The nanobody described here covers a compact patch on a SCAN box domain-containing protein from Alligator mississippiensis. The patch is made of a helix end, the short loop after it and the start of the next helix, with one more residue supplied by a neighbouring helix. Its chemistry is mixed: arginines at one end, a greasy leucine and tryptophan in the middle, and polar and acidic groups around the edge.

Target sequence: MPKMMKDDDPEAYIEAFERHALRTGLPQDYWASQLGALVVGKVQAAYRAVPRDEARNYERVKQTILYRLEISPDHYRHLFRDRKGPDERRPWVLLQLLRDLLDK

Starting binder sequence: QVQLVESGGGLVQPGGRLRLSCAASGFKTDNVVMQWYRQSPGTERELVAAIALPNGITDYGDSVKGRFTISRDNAKTTVYLEMNSLKPEDTATYYCSANAKDDTYWGRGTQVTVSS

The predicted pose of the binder on its target:
């Protein structure tokens, strides 16, 4: 499995990793650490932010990475534009509402 | 001791279907990747399908994609291979394998023959 490139789409890369792990028969105990060794940039930062007591749980690691990548300003700018929060006059309240939605 | 027992093989006409089962026992963890391989005489083993038991993520070999489905029954620790639209080229011995932390385990295989 080639190391992630900085311009790779993170979701597509993770899908390719999962298929590689399945095809090679990699035991799922190793998926989190193997993915962590391959990622770079903002994905690597997201991986490193996973609490150590959860870092061996692949599904938890994957969800944490995807969560952190989805809070990019462009992504949530669209969400705010199409959906009004409880108090649209206070941008930091809308940011807090967004955090609550992402904690799911 | 880990045991894998395949069943469900047999003789079937082209266009037919079969369901293979792999009963797995003796694992200490659910963090197992299960695979189906097949091999015809004089050829190398070919990956047919794979499933990660904890989360159900699957993948397939190109020659069977769209025709075969791998699934699991977590309550019984059994993995299935549903084989549809069978072709003579699918004739092979089918092996179940399990990839656990330190070891890979293999079943004895079950024969699938697709012939008129």
């Amino acid at each position: 499995m080639p190391k992630m490139m900085k311009d790779d789409d993170p979701e597509a890369y993770i899908e390719a990793f999962e298929r590689h792990a399945l095809r090679t028969g990699l035991p799922q105990d190793y998926w989190a650490s193997q993915l962590g060794a391959l990622v770079v940039g903002k994905v690597q930062a997201a991986y490193r932010a996973v609490p150590r007591d959860e870092a061996r749980n692949y599904e938890r690691v994957k969800q944490t990475i995807l969560y952190r990548l989805e809070i990019s300003p462009d992504h949530y700018r669209h969400l705010f534009r199409d959906r009004k929060g409880p108090d649209e006059r206070r941008p930091w309240v809308l940011l807090q509402l967004l955090r609550d939605l992402l904690d799911k | 001791q880990v045991q894998l027992v395949e069943s469900g093989g047999g003789l079937v006409q082209p266009g037919g279907r079969l369901r293979l089962s792999c009963a797995a026992s003796g694992f200490k963890t659910d963090n197992v990747v299960m695979q189906w391989y097949r091999q015809s005489p004089g050829t190398e083993r070919e990956l047919v399908a794979a499933i990660a038991l904890p989360n159900g993520i699957t993948d397939y070999g190109d020659s069977v994609k769209g025709r075969f489905t791998i699934s699991r029954d977590n309550a019984k620790t059994t993995v299935y291979l549903e084989m549809n639209s069978l072709k003579p080229e699918d004739t092979a011995t089918y092996y179940c394998s399990a990839n656990a932390k330190d070891d890979t385990y293999w079943g004895r295989g079950t024969q699938v023959t697709v012939s008129s």

Residues are numbered sequentially along each chain, so the nanobody numbers do not follow an antibody scheme.

At the start, all three of the binder's loops (CDR1, CDR2 and CDR3) touched the target. In CDR1, the binder's V33 sat against the target's L22, G25, P27 and W31, while N31 hydrogen-bonded to D29. In CDR2, the binder's D59 formed salt bridges with the target's R19 and R23, and I57 lay on L22. In CDR3, N99 rested on G25 and K101 met Y30. Both the structures and the verdicts below are computed, not measured: each mutation was judged by how a structure prediction model rated the resulting interface. Each variant was compared with the reference, meaning the best design up to that point.

### K101W

The first variant replaced K101, in the binder's CDR3, with tryptophan, and it was a better predicted binder than the starting design. K101 had lain against the target's Y30 and made a backbone hydrogen bond to it, with its positive charge close to the target's R56. W101 kept the backbone bond and the contact with Y30, and also reached D29. A likely reason is that the swap removed a charge clash and added a broad aromatic surface. K101W was carried forward as the new reference.

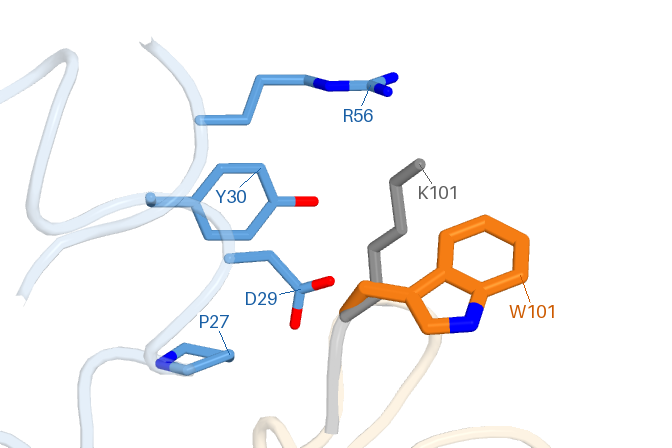
Close-up of K101W with the target's P27, D29, Y30 and R56; the old side chain is gray, the new one orange and the target's residues blue. Only one of the repeated predictions is pictured each time, with dashes for its possible hydrogen bonds; only those that persist from model to model count as bonds in the text.

### D59L

In this variant D59, in CDR2, became leucine, and the predicted effect was strongly negative. In the reference, D59 lay against the target's R19 and L22 and formed a salt bridge with R23. With L59 the model no longer settled on a dependable arrangement of the two proteins. Leucine is about the same size as aspartate but has no charge, so it probably left the arginines without a partner. The reference kept D59.

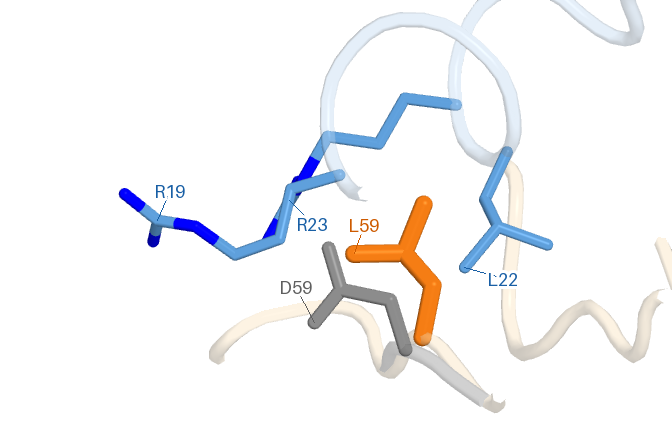
Close-up of D59L, laid onto the earlier design's pose, with the target's R19, L22 and R23.

### P54S

Changing P54, in CDR2, to serine gave a variant that outperformed the reference in silico. P54 had only rested against the target's Q28. S54 hydrogen-bonded to Q28 through both its backbone and its side chain, and the neighbouring L53 gained a backbone hydrogen bond to the same residue, while A52 came into contact with it. The inference is that a small polar side chain suits polar Q28 better than proline's hydrocarbon ring. P54S joined K101W in the reference.

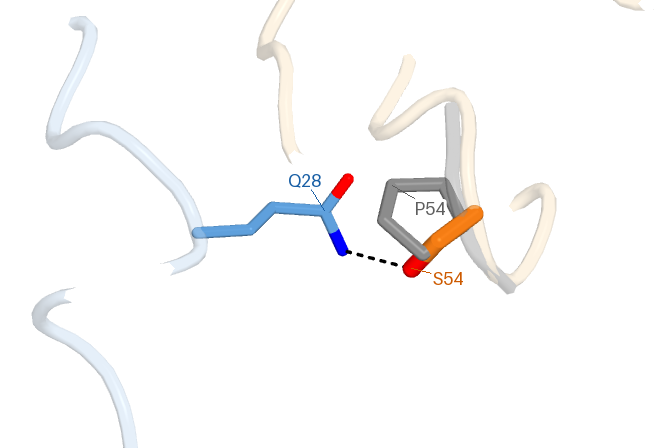
Close-up of P54S with the target's Q28.

### V33A

V33, in CDR1, was cut back to alanine, and the modelled interface deteriorated sharply. V33 had filled space against the target's L22 and W31, two of the greasiest residues in the patch. With A33, the model gave no binding arrangement it could stand behind. Alanine is also apolar but smaller, so the loss of buried hydrophobic surface is a reasonable explanation. V33 stayed.

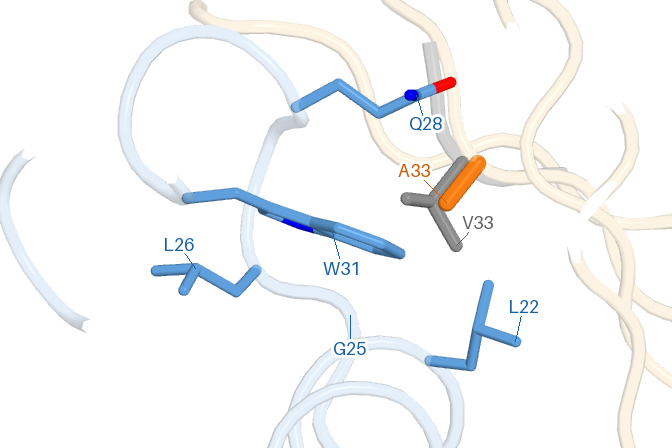
Close-up of V33A with the target's L22, G25, L26, Q28 and W31.

### N99V

With valine in place of N99, in CDR3, the variant was predicted to bind far worse. N99 had sat against the target's G25, in the loop between the helices. V99 is similar in bulk but cannot hydrogen-bond through its side chain, and the predicted complex lost its definition. This suggests that the spot prefers a polar side chain to a greasy one. The reference was unchanged.

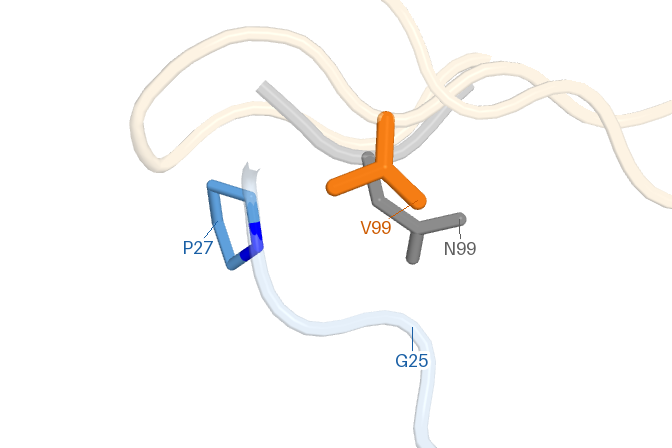
Close-up of N99V with the target's G25 and P27.

### D59T

This variant put threonine at D59 and badly underperformed the reference in silico. The reference's D59 touched the target's R19 and L22 and paired with both R19 and R23 through salt bridges. T59 is polar but neutral, and no reliable placement emerged. As with leucine, the missing negative charge is the likeliest cause. D59 was retained.

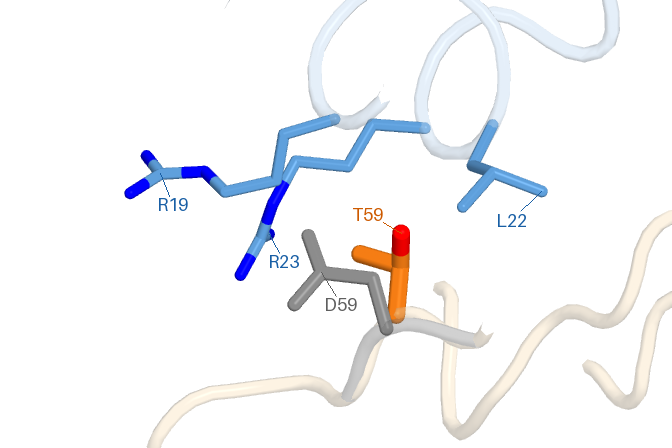
Close-up of D59T, laid onto the earlier design's pose, with the target's R19, L22 and R23.

### A100G

Trimming A100, in CDR3, to glycine made for a much poorer predicted binder. The contacts do not explain the size of the drop: A100 made only a glancing contact with the target's P27, and G100 did the same. One possibility is that glycine, the most flexible residue, left the loop less well held. The reference kept A100.

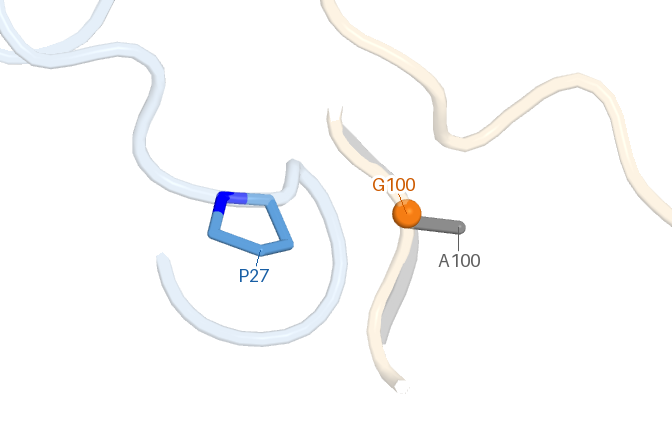
Close-up of A100G with the target's P27.

### W101G

The tryptophan now at position 101 was replaced by glycine, and the predicted effect was negative, though less severe than for several earlier variants. W101 had lain against the target's D29 and made a backbone hydrogen bond to Y30. G101 kept only slight contacts with P27, D29 and Y30. The binder's D102 picked up a hydrogen bond to Y30, but N31 lost its backbone bond to Q28. The loss of the large aromatic surface probably outweighed the gain. W101 stayed in the reference.

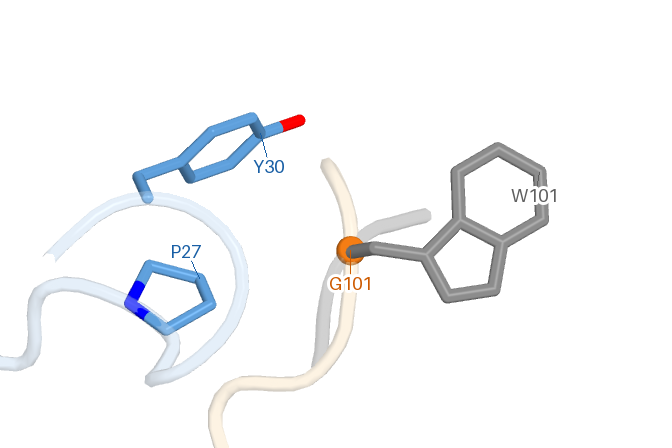
Close-up of W101G, with the old binder laid onto the new pose, and the target's P27 and Y30.

### I57R

Arginine at I57, in CDR2, led to a steep decline in the modelled interface. I57 had rested on the target's L22 and E18. R57 might have been expected to pair with acidic E18, yet the model found no trustworthy pose. Placing a long, charged side chain where a greasy one had covered L22 is the probable problem. The mutation was dropped.

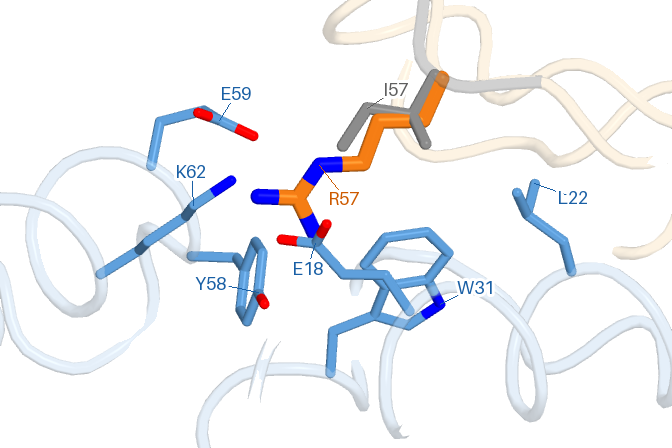
Close-up of I57R, laid onto the earlier design's pose, with the target's E18, L22, W31, Y58, E59 and K62.

### V33L

Here V33 grew to leucine, and the variant was predicted to bind far worse than the reference. On paper the new side chain did more: V33 touched the target's L22 and W31, while L33 touched both and G25 as well. Elsewhere, though, N31 lost its backbone hydrogen bond to Q28, and I57 moved off E18. Perhaps the extra bulk crowded the site and disturbed its neighbours. V33 remained.

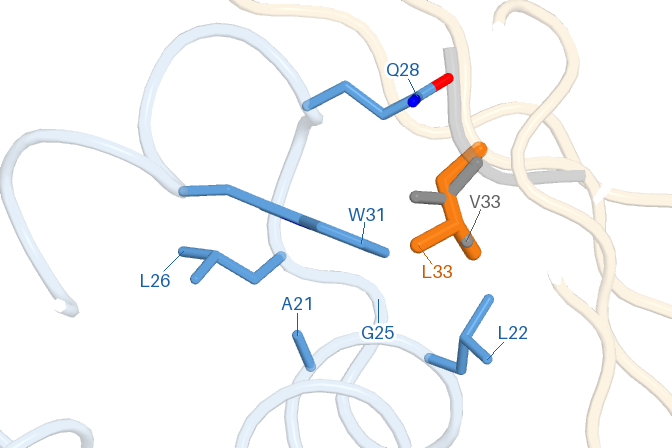
Close-up of V33L with the target's A21, L22, G25, L26, Q28 and W31.

### N99G

Replacing N99 with glycine produced a poorer predicted binder. N99 had lain against the target's G25, whereas G99 made only faint contact with G25 and P27. Contacts further away went too: N55 with E59, I57 with E18, and W101 with D29. With no side chain to fill the space, the loop was probably less well anchored. N99 stayed in place.

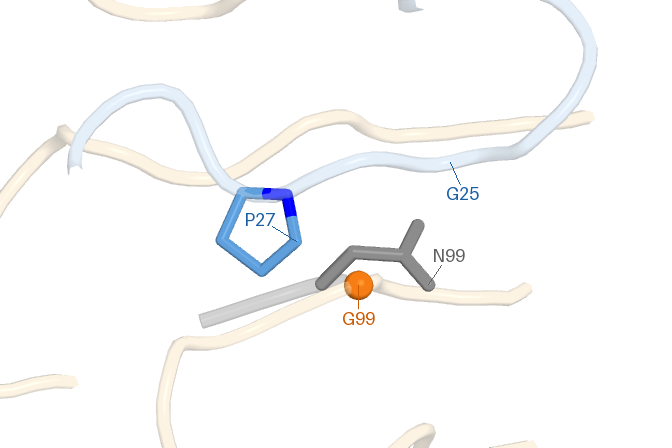
Close-up of N99G with the target's G25 and P27.

### I51M

Methionine at I51, in CDR2, left the prediction about level with the reference. I51 had only a marginal contact with the target's L22, and so did M51. The variant did lose the N31 backbone bond to Q28 and the contact between I57 and E18, without a clear cost. Swapping one apolar side chain for another of similar size at the interface's margin probably changes little. With no gain, the mutation was not adopted.

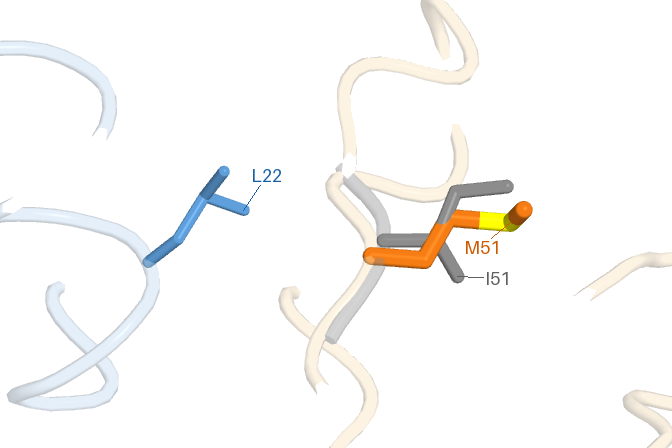
Close-up of I51M with the target's L22.

### L53D

Aspartate at L53, in CDR2, had a strongly negative predicted effect. The direct contact looked intact, since both L53 and D53 made a backbone hydrogen bond to the target's Q28. The one recorded loss was at V33, which no longer touched L22. That alone hardly accounts for so large a drop, but a negative charge may simply be a poor replacement for a greasy side chain here. L53 was kept.

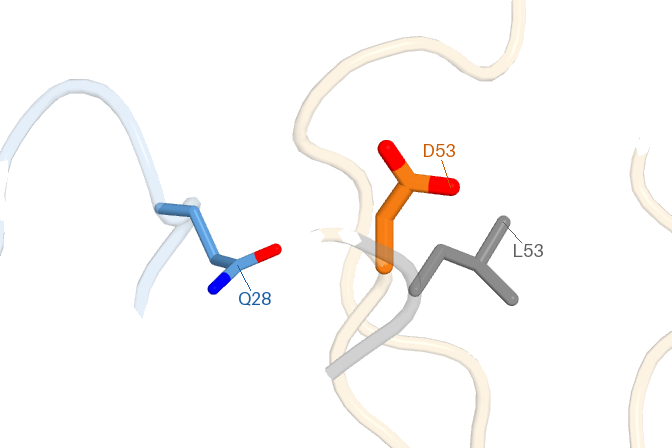
Close-up of L53D with the target's Q28.

### N99S

Serine at N99 underperformed the reference in silico. Locally it seemed a fair trade: N99 had touched the target's G25, while S99 touched G25 and P27 and hydrogen-bonded to the backbone of G25 through its side chain. However, the contacts of N31 with Q28 (a backbone bond) and of N55 with E59 were lost. Serine is polar but shorter than asparagine, so it may not have supported the loop in the same way. N99 held its place.

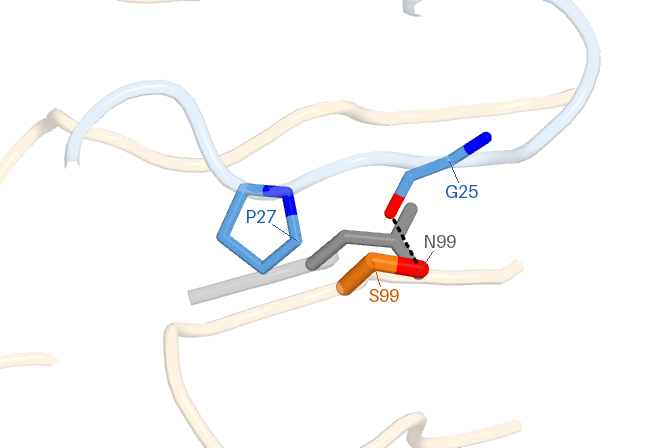
Close-up of N99S with the target's G25 and P27.

### A50I

Enlarging A50, in CDR2, to isoleucine caused the modelled interface to deteriorate severely. A50 had nestled against the target's L22. I50 is just as apolar but much bulkier, and the predicted complex was no longer well defined. The likeliest reading is that there was no room for the added bulk. The reference kept alanine.

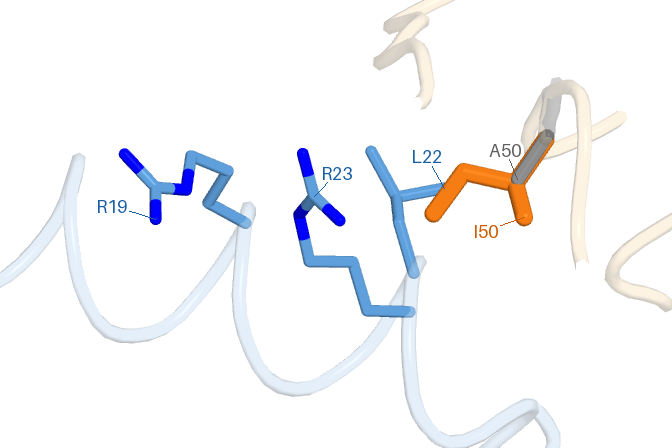
Close-up of A50I, laid onto the earlier design's pose, with the target's R19, L22 and R23.

### D59Q

Glutamine at D59 was also a far poorer predicted binder. D59 had touched the target's R19 and L22 and formed salt bridges with R19 and R23. Q59 can still hydrogen-bond, but it is neutral and slightly longer, and the model could not place the complex with any assurance. This fits the idea that the arginines need a negative charge, not just a polar partner. D59 stayed.

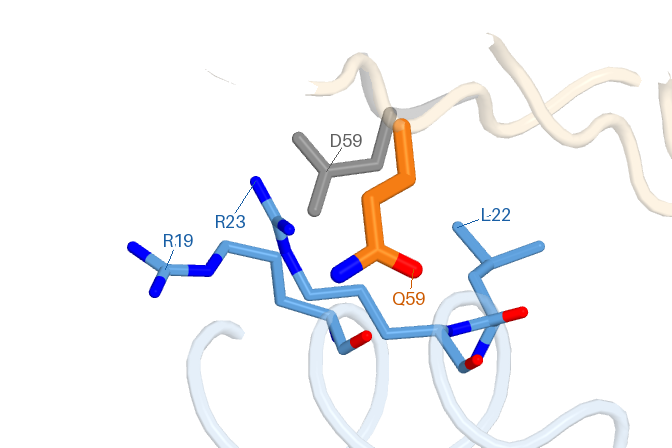
Close-up of D59Q, laid onto the earlier design's pose, with the target's R19, L22 and R23.

### I57L

With leucine at I57, the modelled interface improved. I57 had rested on the target's E18 and L22; L57 kept E18 and exchanged L22 for W31. The two side chains are equally greasy and have the same number of atoms, so the gain probably comes from leucine's different shape, which let it meet the tryptophan. I57L was added to the reference, alongside K101W and P54S.

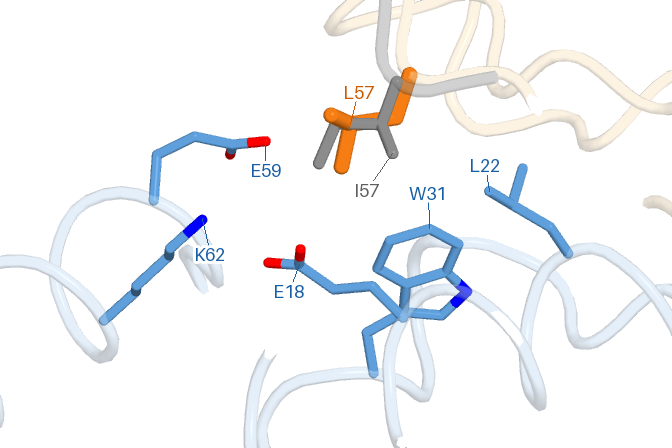
Close-up of I57L with the target's E18, L22, W31, E59 and K62.

### A100D

Aspartate at A100 was predicted to bind worse than the reference. Both A100 and D100 only grazed the target's P27. Around them the changes were mixed: N99 gained a hydrogen bond to the backbone of G25 but no longer lay against it, W101 moved onto Y30, and the binder's D62 lost its salt bridge with R23. A charged side chain beside apolar P27 had little to offer, and the lost salt bridge may have added to the cost. A100 was retained.

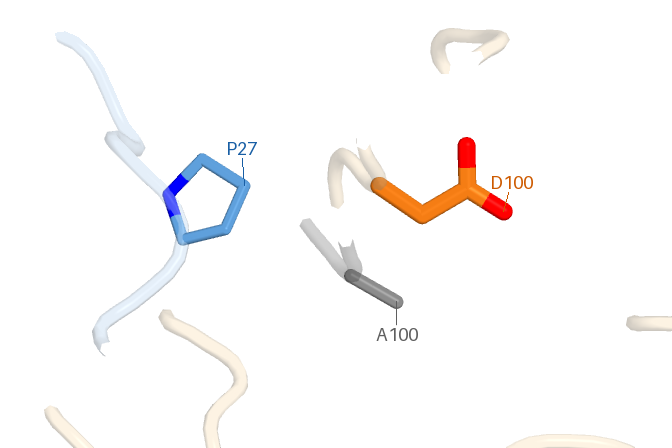
Close-up of A100D with the target's P27.

### L53I

Isoleucine at L53 performed about as well as the reference. The backbone hydrogen bond to the target's Q28 was there before and after, and no other contact changed. Since the two side chains are alike in size and greasiness, a neutral result is unsurprising. The mutation was not carried forward.

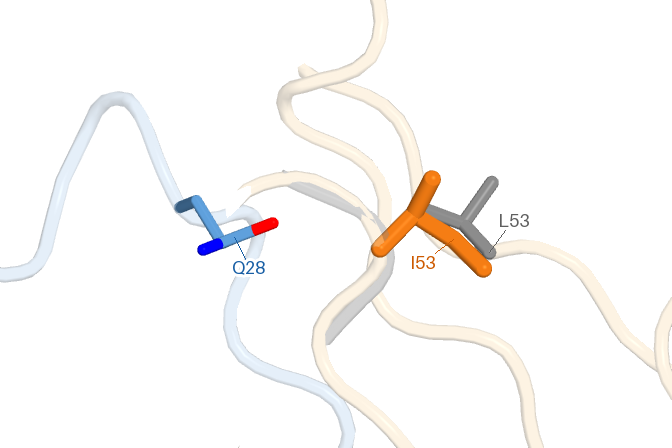
Close-up of L53I with the target's Q28.

### The final design

The best design overall was the one carrying K101W, P54S and I57L, and its predicted interface was far better than that of the starting nanobody.

Final binder sequence: QVQLVESGGGLVQPGGRLRLSCAASGFKTDNVVMQWYRQSPGTERELVAAIALSNGLTDYGDSVKGRFTISRDNAKTTVYLEMNSLKPEDTATYYCSANAWDDTYWGRGTQVTVSS

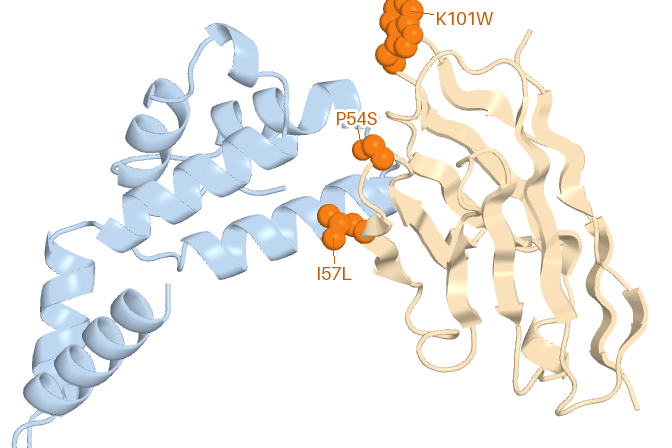
The whole final complex, with the target in pale blue, the binder in pale orange and the side chains that differ from the start as orange spheres.

### What this target wants from a binder

The predictions favored a negative charge facing the target's R19 and R23. Aspartate at binder position 59 filled that role, and leucine, threonine and glutamine all failed there by a wide margin, so neutral replacements are best avoided.

Around L22 and W31, they favored apolar side chains of closely matched size. Position 33 wanted valine: alanine and leucine were both much worse. Position 50 wanted alanine rather than isoleucine. Position 57 did best with leucine, accepted isoleucine and did not tolerate arginine.

Near Q28, serine at position 54 was preferred to proline. At position 53, leucine and isoleucine were equivalent, while aspartate was strongly disfavored even though the backbone hydrogen bond survived.

In CDR3, tryptophan at position 101 suited D29 and Y30 better than lysine or glycine. Asparagine at position 99, against G25, beat valine, glycine and serine, so neither polarity nor an added hydrogen bond was enough by itself. Alanine at position 100 beat glycine and aspartate, for reasons the contacts leave largely open. Position 51, at the margin, accepted methionine as readily as isoleucine.

The broad lesson, still a predicted one, is to keep the acid on the arginines, fit the greasy centre snugly without overfilling it, and place aromatic and small polar groups around the rim.